# Shaping a minibinder for a uracil-DNA glycosylase-like protein

The target is a bacterial uracil-DNA glycosylase-like domain-containing protein.

Target sequence: MKELFHNISQCTICKAHLPLGPRPVVTAHINSKIIIIGQAPGTKVHESGIPWDDQSGKKLRQWLNVTDEQFYNTQNFAIMPMGFCYPGKAKTGDLPPRPECAPQWHDQLLDKMPKVELIILIGAHAQKYYLKDKAKRTLTETVGDYKGYLPKYFPIPHPSPTNRFWRSKNPWFEELVVSELQKKVKELILKVV

Starting binder: MDKSFFKFLKRNAKKAKKTNGHFEIELKDGGSMLMSAPPSKKSKKKFNKHEKELYKFLQELAK

Every structure and binding outcome here is predicted by computer rather than measured in a lab.

## The binder's strands and nearby loops

Binder E24, on strand 2, hydrogen-bonds to target H6 and S9. Binder L34, on strand 3, nestles among target F5, I8, S9, P24 and V26, pairing backbones with V26. Is E24W+L34Y a poorer binder than the starting design?

Result: Yes, it is predicted to be poorer. No reliable bound structure emerges. Tyrosine may crowd the pocket, or tryptophan may be unable to replace glutamate's hydrogen bonds.

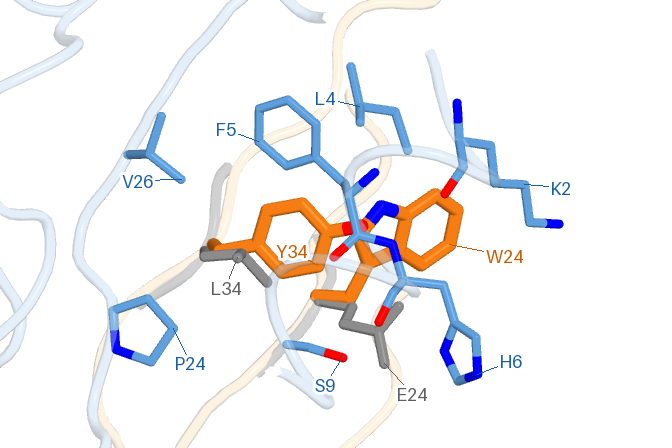
E24W+L34Y overlaid on the earlier pose, with old side chains gray, new ones orange and target residues, including F5, H6 and S9, blue. Dashes in these pictures mark polar contacts in a single prediction; the description keeps to bonds found in a majority of the models.

Binder loop residue D2 sits near the like-charged target D68, loop residue N20 grazes target S9 and Q10, and L34 fills its pocket. How does D2F+N20Q+L34Q affect binding?

Result: Unfavourably, as predicted binding suffers. Binder F2 meets target I50 and Q20 meets target Q10, while Q34 hydrogen-bonds to the target's F5 backbone but loses I8. Burying an amide in a greasy pocket may outweigh the added contacts.

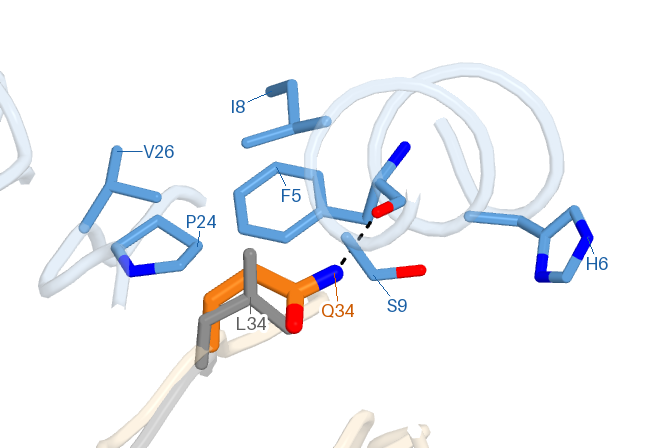
L34Q among target F5, I8, S9, P24 and V26.

Binder M33, on strand 3, rests against target T27 and T74. What's the verdict on M33E?

Result: Unfavourable, with weaker binding expected. The binder cannot be placed with confidence. Glutamate probably has to shed water here without a positive partner to compensate.

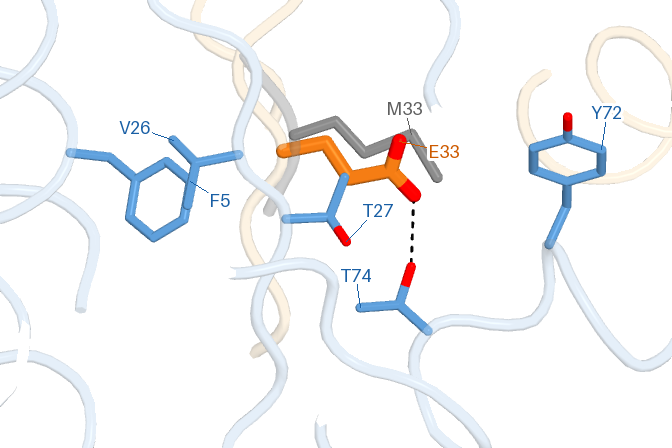
M33E beside target T27, Y72 and T74.

On strand 1, binder T19 only brushes target S9 and Q10. Gain, loss or no change from T19V?

Result: A predicted gain, and T19V becomes the running best. Valine leans on target H6. It keeps threonine's branched, strand-friendly shape, and trading a hydroxyl for a methyl likely suits the histidine ring.

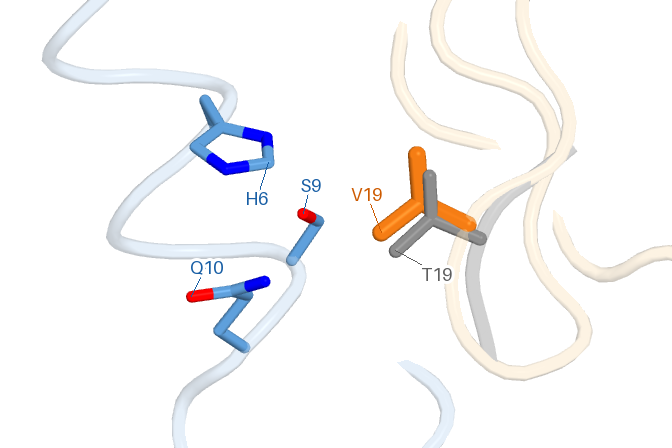
T19V near target H6, S9 and Q10.

Binder G31, on strand 3, makes faint contact with target A28, H29 and T74. Is the G31Q variant a poorer binder than the running best?

Result: Yes, far poorer in the prediction. There is no dependable complex to inspect, but glycine may allow a close approach between strands that a long side chain obstructs.

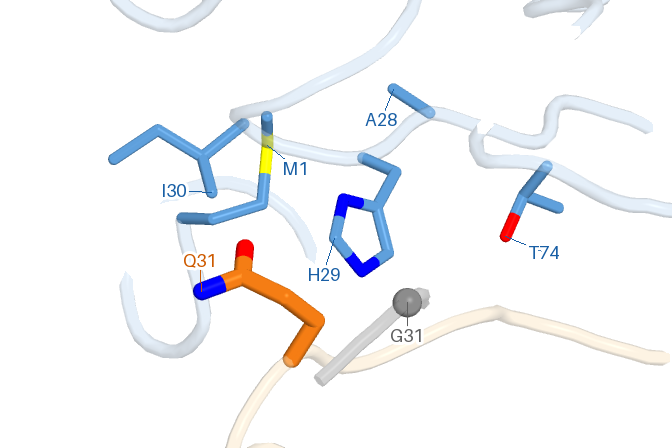
G31Q beside target A28, H29 and T74.

## The second helix and the loop before it

Binder S43, on helix 2, has no lasting contact with the target. What effect does S43E have on binding?

Result: An unfavourable one, as modelled binding suffers. Binder E43 only skims target R23 and E47. Elsewhere, binder H22 leaves target R23 and moves its hydrogen bond from the target's P22 backbone to that of S9. These shifts offer no clear explanation.

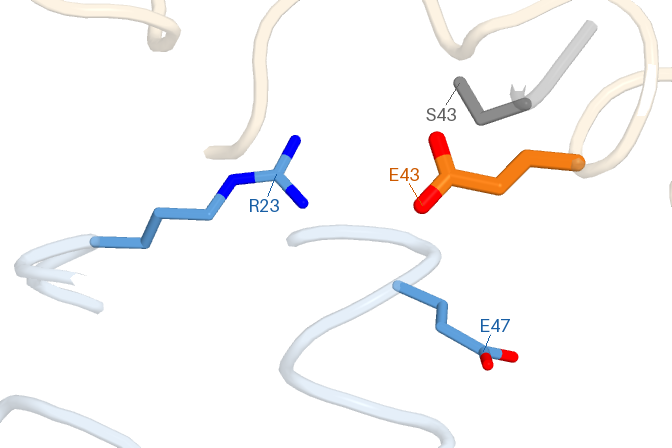
S43E with target R23 and E47.

In the preceding loop, binder P39 lies against target R23. What's the verdict on P39L?

Result: Unfavourable, with much weaker predicted binding. Leucine still touches R23, and the small changes elsewhere hardly explain the drop. Proline's rigidity may be holding the loop in shape.

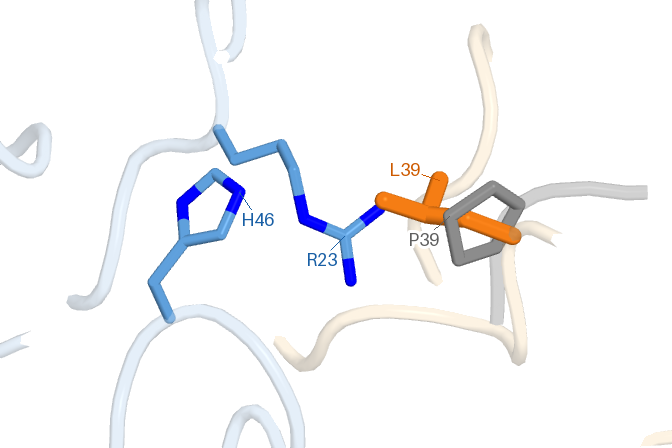
P39L near target R23 and H46.

## The paired strand and its flanks

Binder loop residue D29 hydrogen-bonds to target Q75 and, through its backbone, to target H29. Binder M33 covers target T27 and T74, and L54, on helix 3, touches target I50. Gain, loss or no change from D29E+M33Q+L54H?

Result: A large computed loss. Binder E29 and Q33 scarcely reach the target, and H54 makes no stable contact. Losing both hydrogen bonds and hydrophobic packing is the likely cause, though each swap's share is unknown.

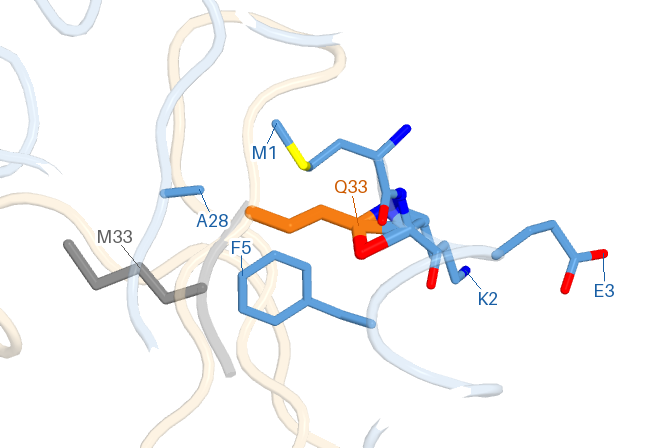
M33Q near target M1, K2 and F5, with the old binder overlaid on the new pose.

Binder D29 bonds to target H29 and Q75. On strand 3, binder S32 and L34 both touch target F5 and pair backbones with target A28 and V26, respectively. Is D29Y+S32H+L34W a poorer binder than the running best?

Result: Yes, it is expected to be far poorer. No convincing bound arrangement appears. The bulky rings may prevent the strands from pairing.

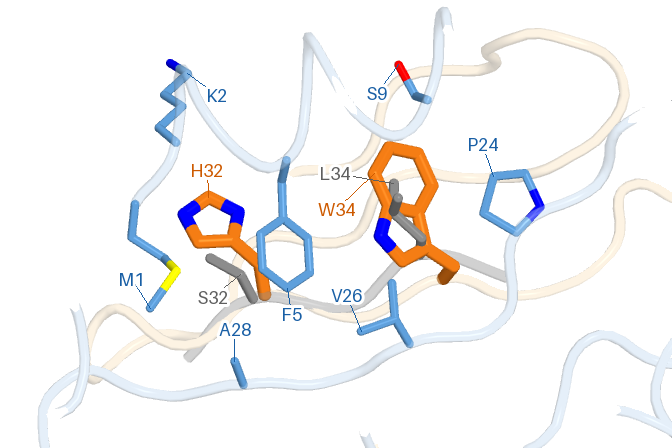
S32H and L34W with target F5, P24, V26 and A28.

Binder E24 hydrogen-bonds to target H6 and S9, while binder S43 has no steady partner. How does E24I+S43E affect binding?

Result: Very unfavourably, as predicted binding falls sharply. Binder I24 contacts target F5, H6 and S9 without hydrogen bonds. Binder E43 forms a salt bridge with target R23, but binder A37 and Y55 lose their hydrogen bonds to the target. Since S43E alone costs less, E24I probably adds to the damage.

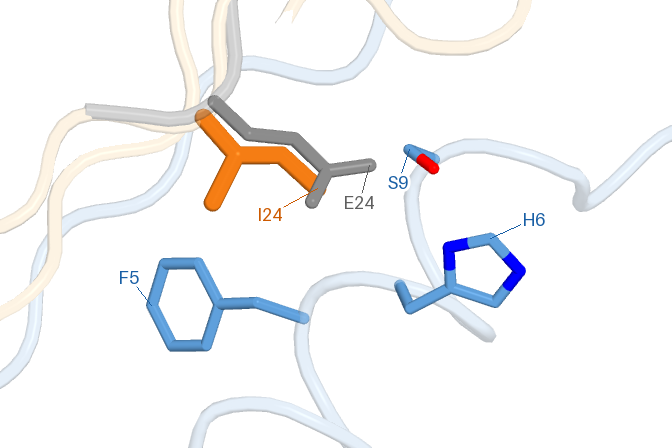
E24I against target F5, H6 and S9.

At the binder's N-terminus, M1 lies against target D53, R61, D68 and Y72, while loop residue D29 bonds to target H29 and Q75. What's the verdict on M1L+D29L?

Result: Unfavourable, with weaker modelled binding. Binder L1 keeps the same neighbours. L29 retains its backbone bond but loses target Q75, and binder S4 stops bonding to target D68. The missing polar contacts may explain the decline.

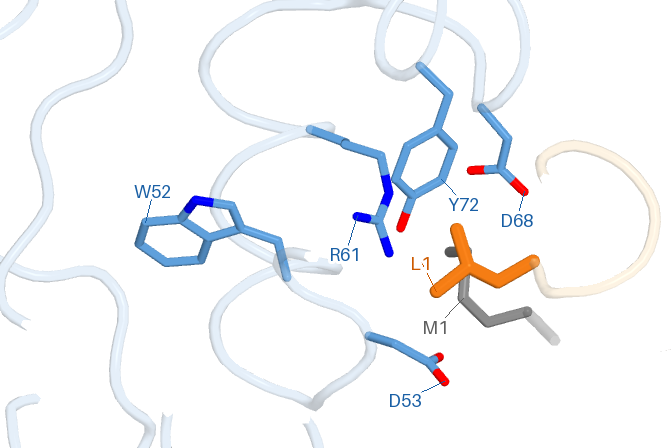
M1L among target D53, R61, D68 and Y72.

Binder E26, on strand 2, forms a salt bridge with target K2, and binder L34 occupies the pocket by target F5 and V26. Gain, loss or no change from E26N+L34F?

Result: A large predicted loss. The binder's placement becomes uncertain. Asparagine lacks the charge for a salt bridge, and phenylalanine may be too broad for the pocket, so either could be responsible.

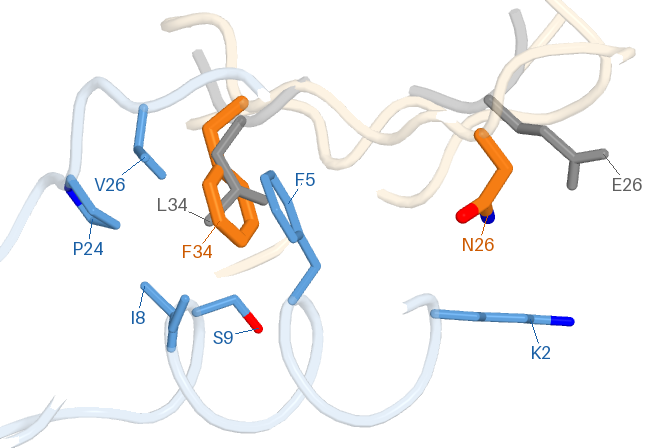
E26N+L34F with target K2, F5, I8 and V26.

On strand 3, binder S32 touches target F5 and S36 hydrogen-bonds to target R23. Binder loop residue F47 rests on target E47. Is S32L+S36P+F47L a poorer binder than the running best?

Result: No, it is predicted to be better, and these swaps join T19V in the running best. Binder L32 reaches target M1, K2 and F5 while keeping its backbone pairing. P36 settles against target R23, V25 and G49, and L47 makes little contact. Broader packing at both ends of the strand plausibly helps, although no swap is tested alone.

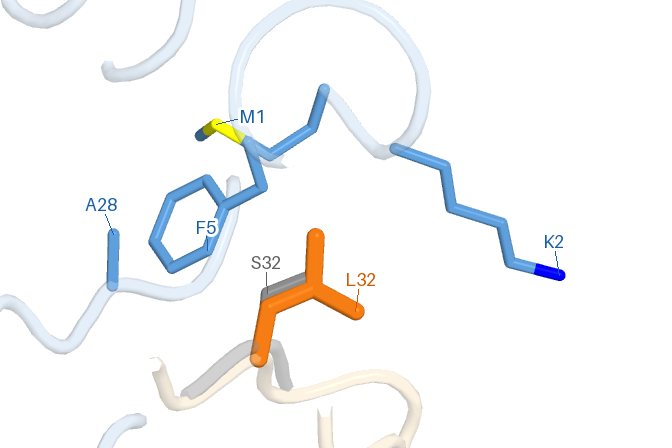
S32L with target M1, K2, F5 and A28.

Binder E26 pairs with target K2, P36 sits against target R23, V25 and G49, and loop residue P38 grazes target R23 and E47. What effect does E26T+P36S+P38D have?

Result: An unfavourable one, as computed binding suffers. The salt bridge to K2 disappears. Binder S36 regains its bond to target R23, but the backbones of binder G21 and A37 lose theirs, and D38 hardly reaches it. The lost bonds and a floppier chain may both contribute.

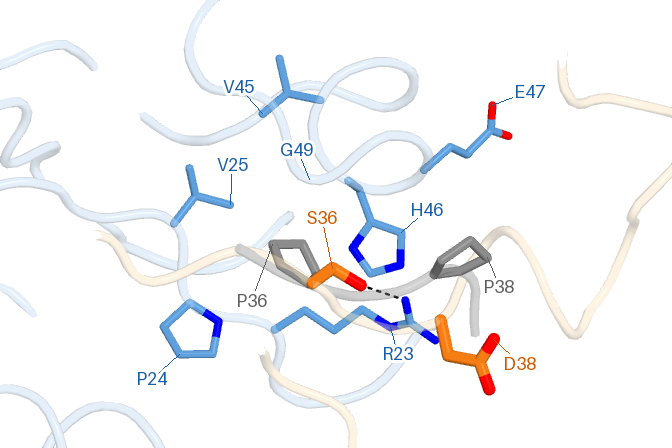
P36S and P38D near target R23, V25, E47 and G49.

Binder S4, on helix 1, hydrogen-bonds to target D68, and binder L34 contacts target F5, I8, S9, P24 and V26. What's the verdict on S4G+L34M?

Result: Favourable. Predicted binding improves, and both swaps enter the running best. Binder G4 gives up the D68 bond, while M34 keeps all of leucine's partners. Binder F8, M33 and P39 gain contact with target E69, T74 and L20, respectively. Flexible methionine may let the interface settle more snugly, though glycine could also contribute.

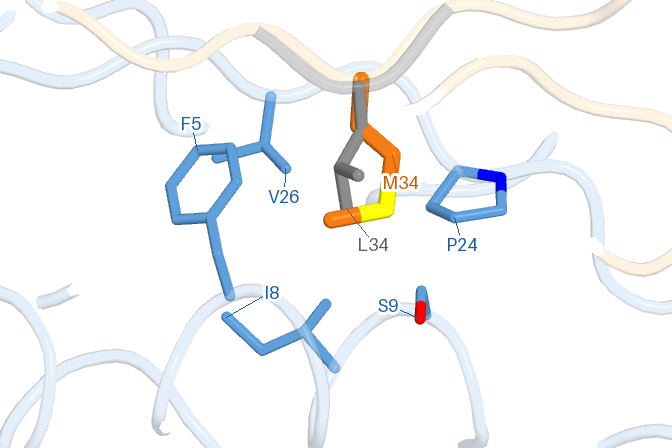
L34M among target F5, I8, S9, P24 and V26.

## The whole interface

The best design overall carries S4G+T19V+S32L+L34M+S36P+F47L and is predicted to bind far better than the start, in a confidently modelled complex.

Final binder: MDKGFFKFLKRNAKKAKKVNGHFEIELKDGGLMMMPAPPSKKSKKKLNKHEKELYKFLQELAK

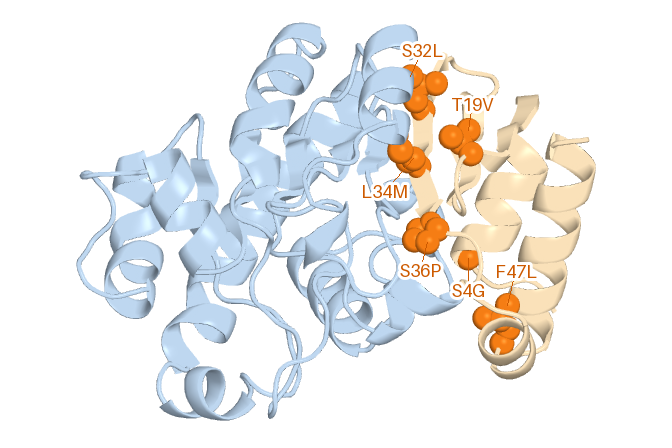
The final complex, with the target pale blue, the binder pale orange and side chains changed from the start as orange spheres.

The predictions favour a binder whose strand 3 pairs with target V26 and A28 and presents nonpolar side chains: leucine at 32, methionine at 33 and 34, and proline at 36. Single swaps support valine at binder position 19, glycine at 31, methionine at 33 and proline at 39. The choices at 32, 34 and 36 rest on combined swaps and are less certain.

Around that strand, binder F5, F8 and L54 provide hydrophobic cover around target I50 and Y72. Binder R11 and E26 form salt bridges with target E69 and K2, while binder E24 and D29 hydrogen-bond to target S9 and Q75.

The predictions argue against glutamate at binder position 33 or 43, glutamine at 31 and leucine at 39. Variants that place an aromatic ring or glutamine at 34, or replace E24, E26 or D29, also fare worse, though always alongside other swaps.